Student: The target is a nuclear transport factor 2 family protein from Bacillales, or possibly one domain of it: MENITDSFHWSIIGKKSIQGKEKFVENLKQMKNSKVTELNIRNIITHGNTGSVNGTIILGNKKSYAFCDVYNFTSASKKSKIKELTSYVIEIS

The starting binder is a nanobody: QVQLQESGGGLVQPGGSLRLSCAASGSISSQPILGWYRQPPGKQREWVATIFGKTQTFYADSVKGRFAISRDNAKNTVYLQMNDLKPEDTAVYYCNAHFGMGLSWGQGTQVTVSS

Predicted starting complex, target first:
Amino acid sequence: MENITDSFHWSIIGKKSIQGKEKFVENLKQMKNSKVTELNIRNIITHGNTGSVNGTIILGNKKSYAFCDVYNFTSASKKSKIKELTSYVIEIS
Amino acid sequence: QVQLQESGGGLVQPGGSLRLSCAASGSISSQPILGWYRQPPGKQREWVATIFGKTQTFYADSVKGRFAISRDNAKNTVYLQMNDLKPEDTAVYYCNAHFGMGLSWGQGTQVTVSS
């Protein structure tokens, strides 16, 4: 059984959209060269079927980004799966 | 600041097993996407396994059925159980956490599979 629903959607607002398991795995393979050197989590918020984490990341070239990831689950049950991930990423330096 | 630190690597014979651990400095329960990548000698880093949420797992074809990723949020730790190890599994293994469009990496732990 697949652990992500067939309807899983990851939206990186203003940049790209990833639909379904196959595209998600392809994106994981592409991330092999990530240059993140620092991560600062500011807030973690959960309520019902929704979670959110925001903070900042710093890349090896010293550029920094503010991010906010919003997670939606299919239900509150123990069978709950992540339905949707929305990422807001904004360069701040 | 979240930092990741791998441990549990070492030298093992073909067919053997190892369990890698990755300790996080922050709450790992807030990290919905965690994973492992590896860099074989002279090759590019390649994806190995990802855990999405608490129980949703994905594996590269080369390790499927032999490796198992898991997490223990109470201990702020991610694990990679590696069974039936082969010489081609020799690599530096990195754990990661996904945030926005980036991955935060640990320092890596060496796994060597040699007779």

Where do they meet?

Tutor: Numbering each chain sequentially, the binder's CDR3 lies against target strand residues including Leu39, Phe67 and Asp69. CDR2 and nearby framework residues cover the target's helix around Phe24 and Leu28, while CDR1 reaches the target's Ile44 and Tyr71. All structures and outcomes here are computed, with no experiment behind them.

Student: Each variant is built on the incumbent, the best design so far. Will the target be bound less tightly after p.Gly100Phe?

Tutor: Yes, less tightly, in the prediction. In CDR3, Gly100 hydrogen-bonds through its backbone to the target's Asp69. The variant has no reliable placement, but a ring may not fit where the loop runs so close to the strands.

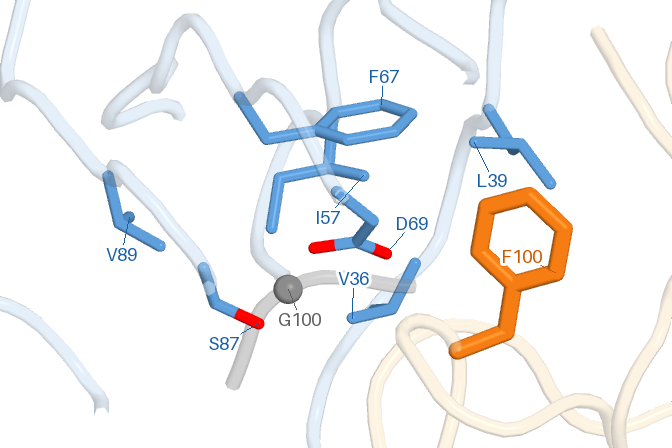
p.Gly100Phe overlaid on the earlier pose, with the old residue gray, the new orange, and target residues, including Phe67 and Asp69, blue. The close-ups each come from a single predicted structure, whose polar contacts are dashed; some don't hold up in repeat predictions, and the text doesn't count them.

Student: Is p.His98Thr likely to strengthen binding?

Tutor: Yes, that is the prediction, and this variant becomes the incumbent. In CDR3, histidine rests against the target's Trp10 and Met31; threonine keeps only Met31. Elsewhere, the binder's Lys54 gains a hydrogen bond to the backbone of target Ala76. Perhaps the smaller residue lets the nanobody settle differently.

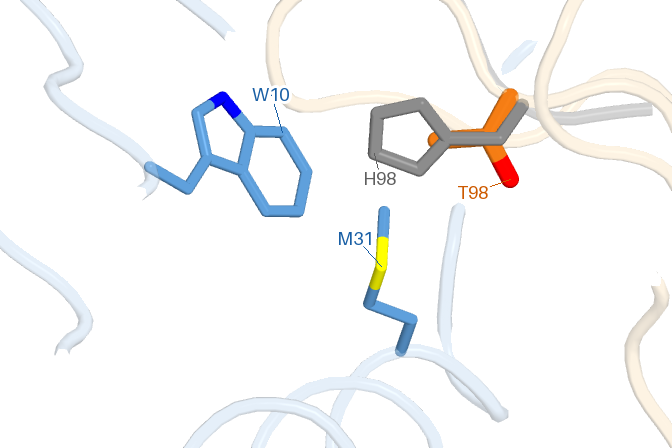
p.His98Thr beside target Trp10 and Met31.

Student: Does the variant with p.Ile33Phe and p.Phe52Leu gain or lose affinity?

Tutor: It loses a great deal of predicted affinity. Ile33 in CDR1 and Phe52 in CDR2 both touch target Phe24, and Phe52 also meets target Phe8, Ile82 and Leu85. The swaps redistribute bulk over one hydrophobic patch, but the new arrangement is uncertain and neither can be blamed alone.

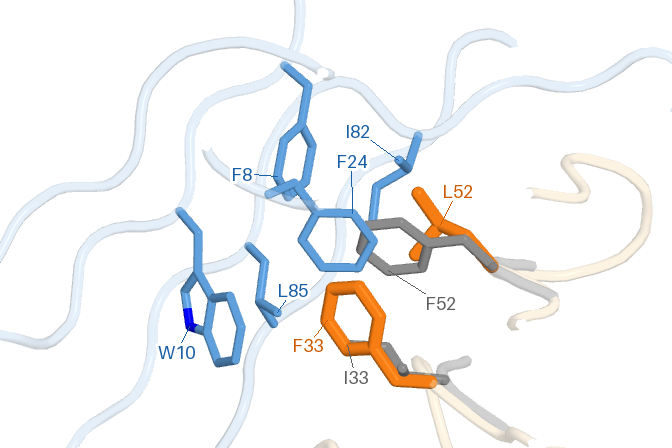
p.Ile33Phe and p.Phe52Leu overlaid on the earlier pose, near target Phe8, Trp10 and Phe24.

Student: What is the expected effect of p.Gly100Leu?

Tutor: It is expected to diminish binding. The model is too uncertain to show whether the backbone bond to target Asp69 survives. With leucine and phenylalanine both unfavorable, this spot probably needs glycine's small size or backbone freedom.

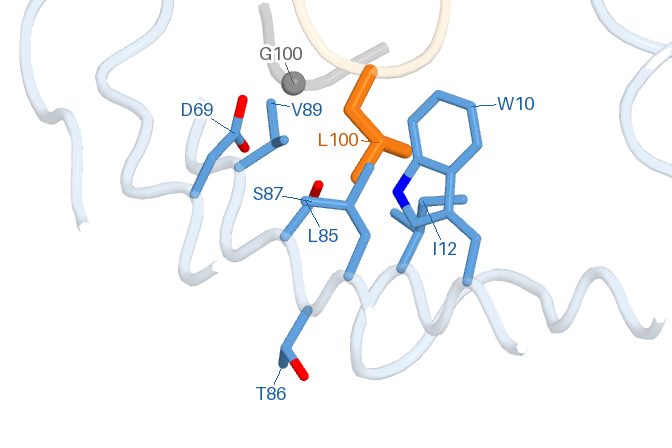
p.Gly100Leu overlaid on the earlier pose, near target Ile12, Asp69 and Ser87.

Student: Is it true that p.Phe52Tyr would impair recognition of the target?

Tutor: True, recognition is predicted to suffer. Tyrosine adds a hydroxyl to a ring that sits among the target's nonpolar Phe8, Phe24, Ile82 and Leu85. Burying that group without a partner could be costly, though no dependable structure confirms it.

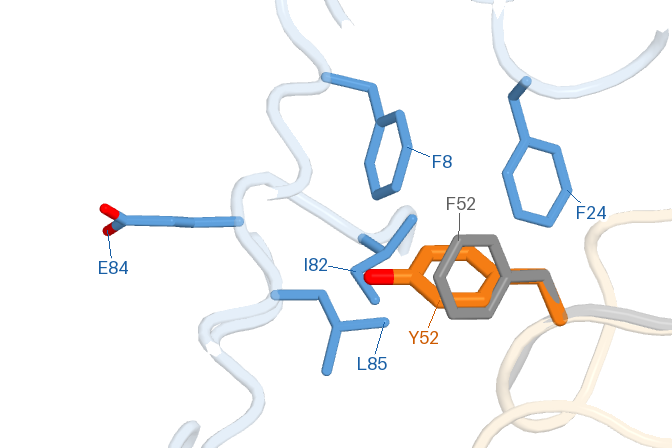
p.Phe52Tyr overlaid on the earlier pose, among target Phe8, Phe24, Ile82 and Leu85.

Student: Will the target be held less tightly after p.Phe99Lys with p.Ser104His?

Tutor: Yes, far less tightly, as modelled. In CDR3, Phe99 nestles against target Leu39, Ile41, Val53 and Phe67, and Ser104 also touches Leu39. The new contacts are unresolved. A charge in that greasy patch is a plausible cause, but the histidine may contribute.

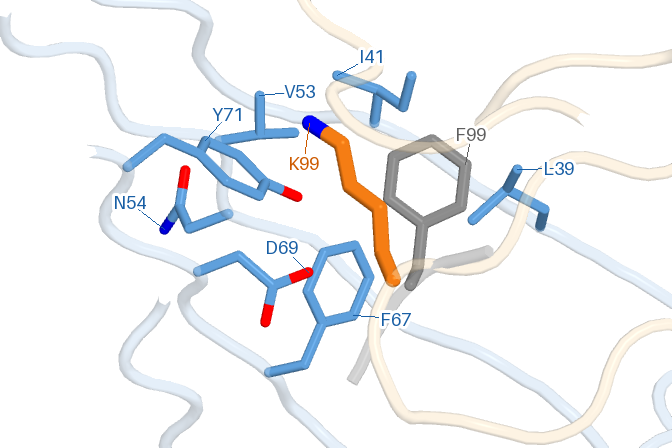
p.Phe99Lys overlaid on the earlier pose, near target Leu39, Ile41, Val53 and Phe67.

Student: Are p.Ile28Tyr and p.Ala97Gly together likely to strengthen binding?

Tutor: No, they are predicted to weaken it greatly. Neither Ile28 in CDR1 nor Ala97 in CDR3 touches the target consistently, and the variant cannot be placed with confidence, so contacts do not explain this. These residues may support the shapes of their loops.

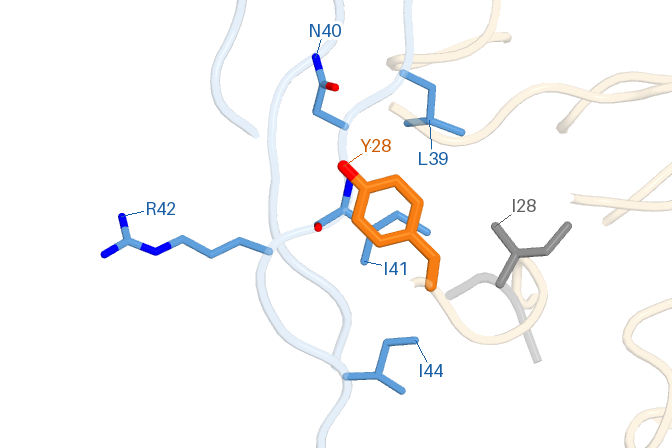
p.Ile28Tyr overlaid on the earlier pose, near target Ile41, Arg42 and Ile44.

Student: Does combining p.Ser27Asn, p.Lys54Val and p.Leu103Phe gain or lose affinity?

Tutor: It loses computed affinity. Ser27 in CDR1 only grazes target Ile44, Lys54 in CDR2 bonds to target Ala76, and Leu103 in CDR3 lies on target Met31 and Ser34, with a backbone bond to the latter. Valine cannot make lysine's side-chain bond, and phenylalanine may fit poorly, but the variant's geometry is too doubtful to tell.

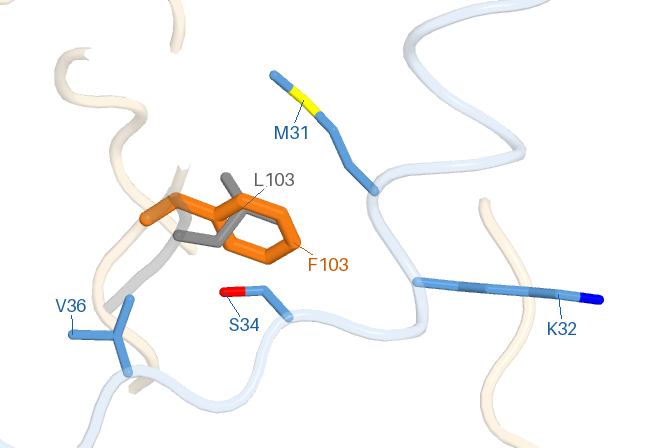
p.Leu103Phe beside target Met31, Lys32, Ser34 and Val36.

Student: Briefly, what should p.Phe58Ser do to binding?

Tutor: It is expected to diminish it sharply. Phe58 in CDR2 covers Lys21, Phe24 and Val25 on the target's helix. No trustworthy arrangement emerges for the variant, but small, polar serine presumably cannot replace that broad nonpolar surface.

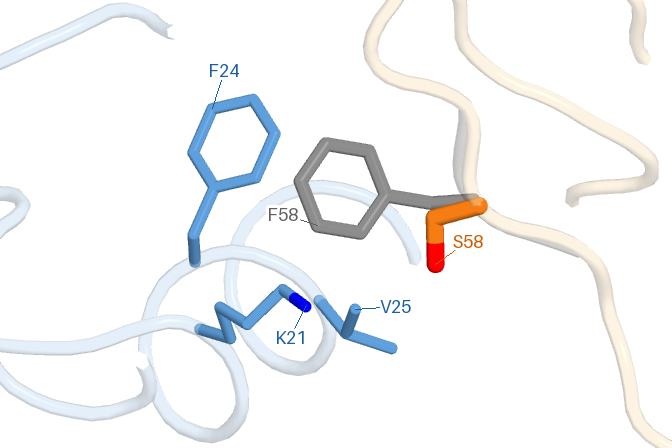
p.Phe58Ser overlaid on the earlier pose, facing target Lys21, Phe24 and Val25.

Student: Pairing p.Phe99Ile with p.Leu103Ala would impair recognition. True?

Tutor: True, according to the prediction. Ile99 keeps target Leu39 and Phe67 but no longer reaches Ile41 or Val53. Ala103 retains the backbone bond to target Ser34 while giving up leucine's packing against Met31 and Ser34. The binder's Tyr37 picks up a contact with Met31, apparently too little to offset two smaller side chains.

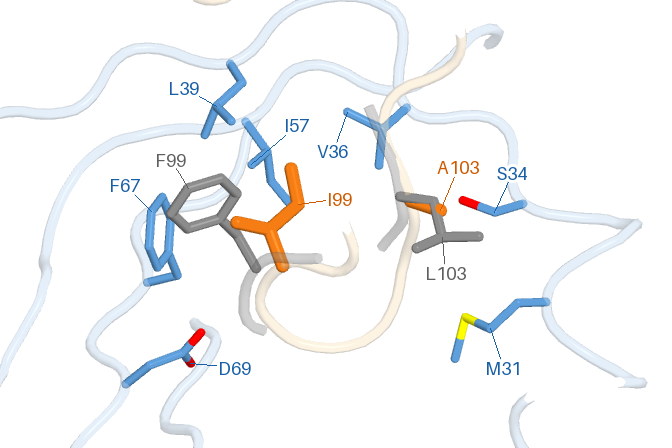
p.Phe99Ile and p.Leu103Ala with target Met31, Ser34, Leu39 and Phe67.

Student: Will binding be looser after p.Phe52Asn and p.Phe99Tyr?

Tutor: Yes, much looser, in the model. Each phenylalanine occupies a hydrophobic patch, one around target Phe24 and the other around target Phe67. Both swaps introduce polar groups, which may be hard to bury there, although where they end up is unclear.

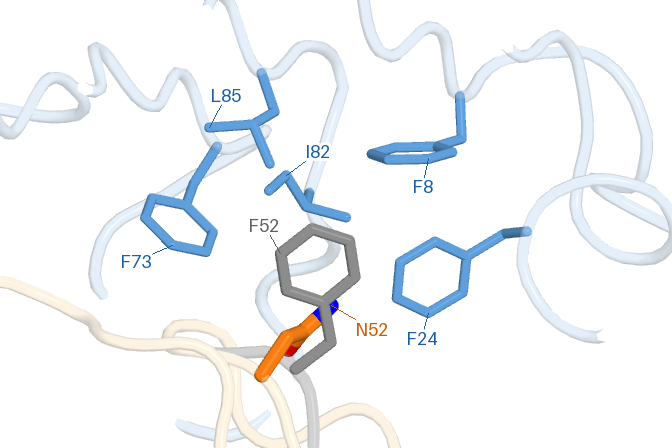
p.Phe52Asn overlaid on the earlier pose, near target Phe8, Phe24 and Ile82.

Student: Is the combination of p.Gly53Phe, p.Phe58Met and p.Phe99Leu likely to strengthen binding?

Tutor: No, predicted binding falls steeply. Gly53 in CDR2 only brushes target Phe73, while the binder's Phe58 and Phe99 press against the helix and strands respectively. The variant has no settled pose. All the replacements are nonpolar, which suggests that shape matters as well as hydrophobicity.

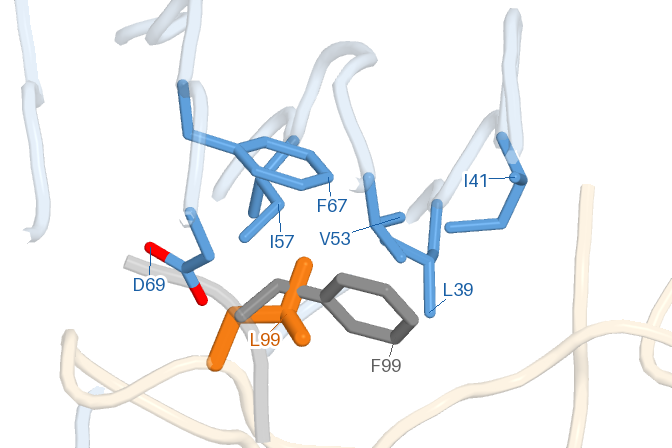
p.Phe99Leu among target Leu39, Ile41, Val53 and Phe67.

Student: Does affinity rise or fall with p.Gln31Leu, p.Thr55Leu and p.Leu103Asn?

Tutor: It is predicted to fall a long way. Gln31 in CDR1 has no lasting contact, but Thr55 in CDR2 hydrogen-bonds to the backbone of target Lys78 and Ser80. Leucine lacks threonine's hydroxyl, and Asn103 would set a polar amide beside target Met31. Either could hurt, though the new contacts are unknown.

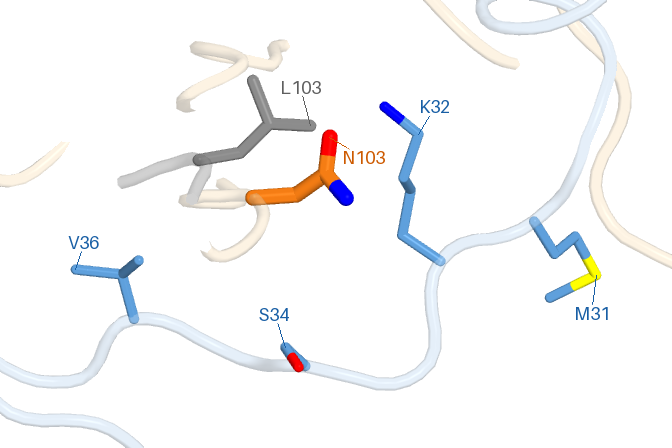
p.Leu103Asn beside target Met31, Ser34 and Val36.

Student: What is the expected effect of p.Pro32Leu, p.Thr55Glu and p.Gly100Lys?

Tutor: Binding is expected to diminish greatly. The swaps alter Pro32 in CDR1, which rests on target Tyr71, along with the hydrogen-bonding Thr55 and Gly100. The complex is too uncertain to assign blame, but the result fits the idea of little room beside target Asp69.

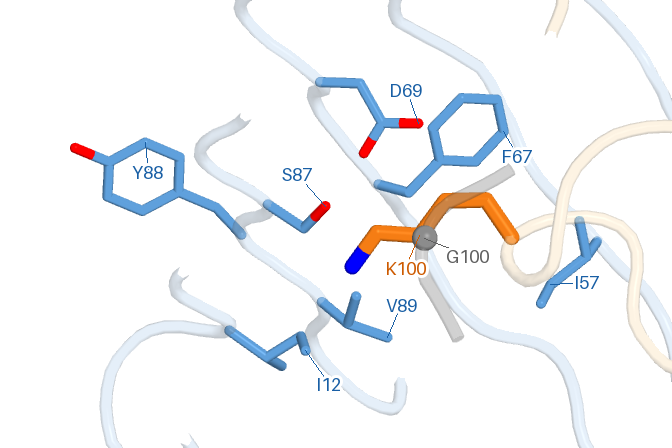
p.Gly100Lys overlaid on the earlier pose, near target Phe67, Asp69 and Val89.

Student: Together, p.Ile28Val, p.Thr98Leu and p.Gly100Arg would impair recognition. True?

Tutor: True, and severely, as computed. The binder's Ile28 makes no regular contact, Thr98 touches target Met31, and Gly100 bonds to target Asp69. Arginine could in principle pair with that aspartate, but no credible pose supports this. Losing the glycine may again be the problem, though it is not isolated here.

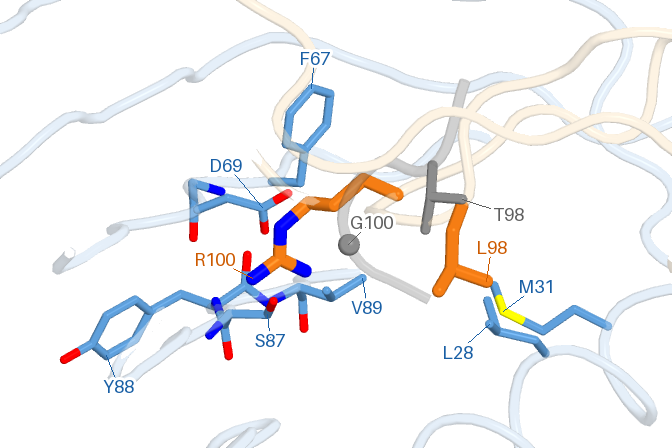
p.Gly100Arg and p.Thr98Leu overlaid on the earlier pose, near target Met31, Phe67 and Asp69.

Student: Will the target be bound less tightly after p.Thr50Ile, p.Phe99Trp and p.Gly102Leu?

Tutor: Yes, far less tightly, by prediction. Thr50 in CDR2 meets target Phe24 and Leu28, while Gly102 in CDR3 skims target Met31, Ser34 and Val36. Tryptophan may overfill the space Phe99 occupies, but with simultaneous swaps and an unreliable placement, that is conjecture.

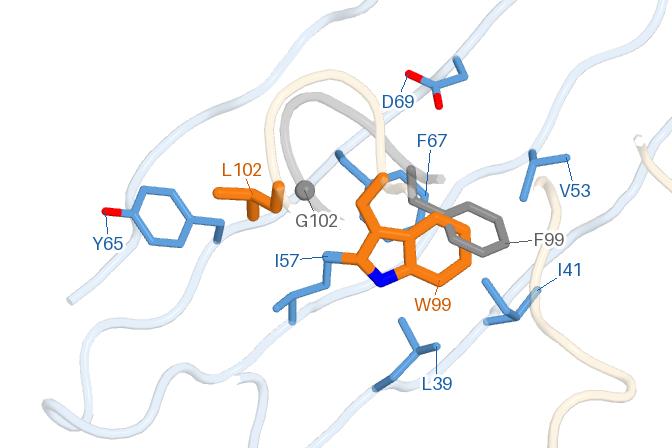
p.Phe99Trp and p.Gly102Leu with target Leu39, Ile57, Tyr65 and Phe67.

Student: Are p.Gln31Phe, p.Gly102Phe and p.Ser104Leu likely to strengthen binding?

Tutor: Yes, the predicted gain is large, and this variant becomes the incumbent. Phe102 reaches target Val36, Ile57, Leu59, Tyr65 and Val89, a hydrophobic patch that glycine leaves mostly unused. Phe31 gains target Ile41, and Leu104 keeps target Leu39 while adding Val36. The contact of Pro32 with target Tyr71 and the bond from Lys54 to target Ala76 disappear. The added nonpolar burial probably outweighs those losses, though the credit belongs to the set.

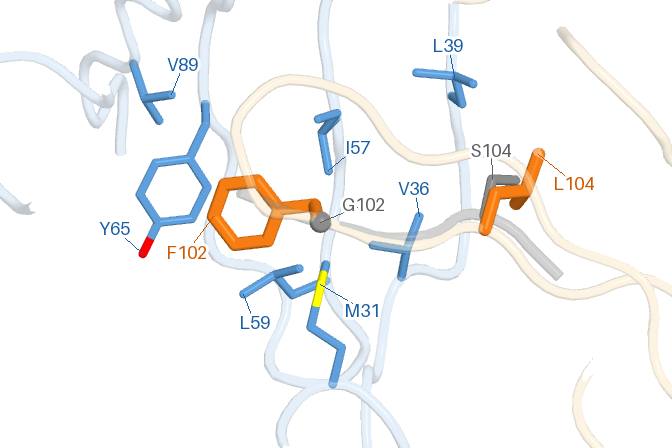
p.Gly102Phe and p.Ser104Leu with target Val36, Leu39, Ile57, Leu59, Tyr65 and Val89.

Student: Does the variant with p.Ser30His and p.Phe52Leu gain or lose affinity against that incumbent?

Tutor: It gains a great deal of predicted affinity and takes over as incumbent. In CDR1, His30 keeps serine's contact with target Ile44 and its backbone bond to target Tyr71, and adds another hydrogen bond to that tyrosine. Leu52 still meets target Phe8, Phe24 and Ile82, but loses Leu85. The same leucine swap fares badly alongside p.Ile33Phe on an earlier incumbent, so its context may matter; its effect alone is unknown.

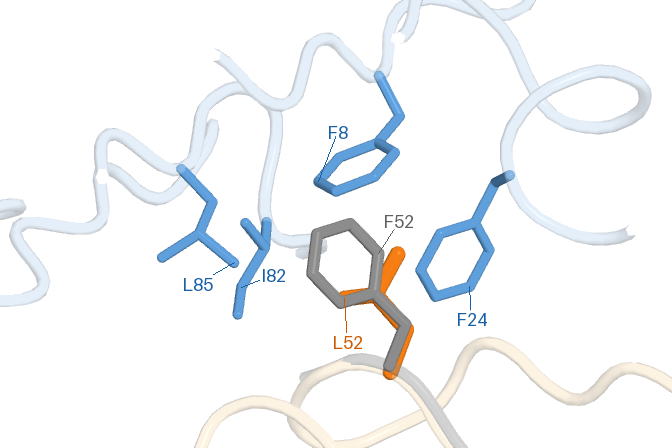
p.Phe52Leu among target Phe8, Phe24, Ile82 and Leu85.

Student: What is the expected effect of p.Leu52Trp, p.Phe58Tyr and p.Phe102Trp?

Tutor: They are expected to diminish binding greatly. Trp102 touches the same residues as phenylalanine. Trp52, however, leaves target Phe8 and Ile82 for Ile4, Lys21 and Val25, keeping Phe24, while Tyr58 retains only target Val25. His30 loses its backbone bond to target Tyr71, and Ile33 loses target Trp10 and Leu85. Despite new contacts with target Asn3 and Leu39, the bulkier CDR2 seems to unseat the binder.

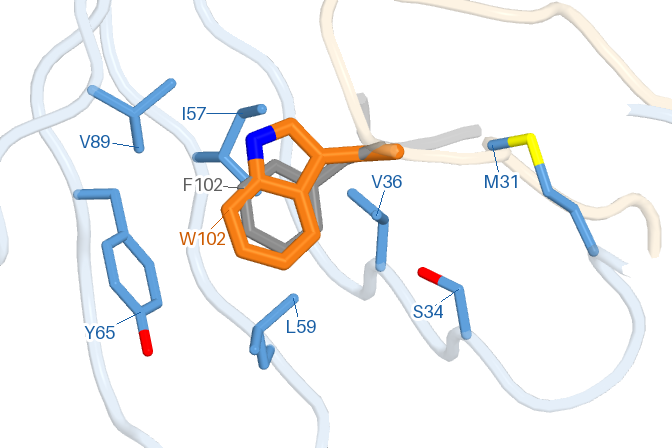
p.Phe102Trp with target Val36, Ile57, Leu59, Tyr65 and Val89.

Student: Which design is best overall?

Tutor: The one carrying p.Ser30His, p.Gln31Phe, p.Phe52Leu, p.His98Thr, p.Gly102Phe and p.Ser104Leu. Its interface is confidently modelled, and it is predicted to bind far better than the starting nanobody: QVQLQESGGGLVQPGGSLRLSCAASGSISHFPILGWYRQPPGKQREWVATILGKTQTFYADSVKGRFAISRDNAKNTVYLQMNDLKPEDTAVYYCNATFGMFLLWGQGTQVTVSS

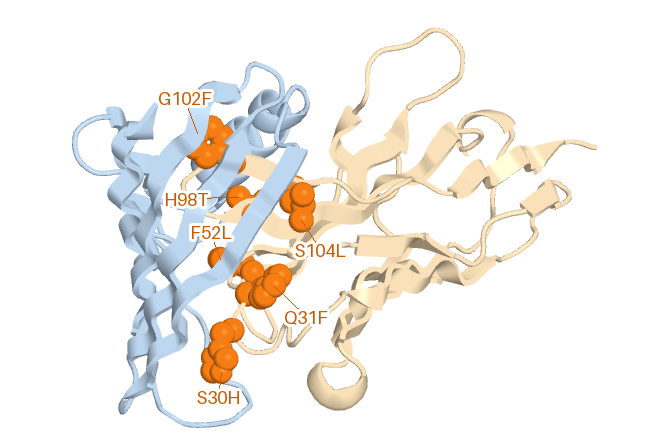
The final complex, with the target pale blue, the binder pale orange and the changed side chains as orange spheres.

Student: What does this target want from a binder?

Tutor: The predictions favor well-fitted hydrophobic side chains over both its strands and its helix. On the strand side, that means the binder's Phe99 and Phe102, supported by Phe31 and Leu104, with Gly100 keeping the backbone close to target Asp69. Around target Phe24, they favor the binder's Phe58 and Ile33, plus a moderately sized nonpolar residue at position 52. Near target Met31, they favor Leu103, and threonine over histidine at 98.

Hydrogen bonds complete the modelled interface, from His30 to target Tyr71 and from framework Val2, Tyr37, Gln44 and Trp105 to target Leu39, Leu28, Lys32 and Ser34 respectively.

Single swaps argue against bulk at binder position 100, tyrosine at 52 and serine at 58. Combined swaps suggest, less directly, avoiding tryptophan at 52 and leaving Phe99 and Leu103 as they are.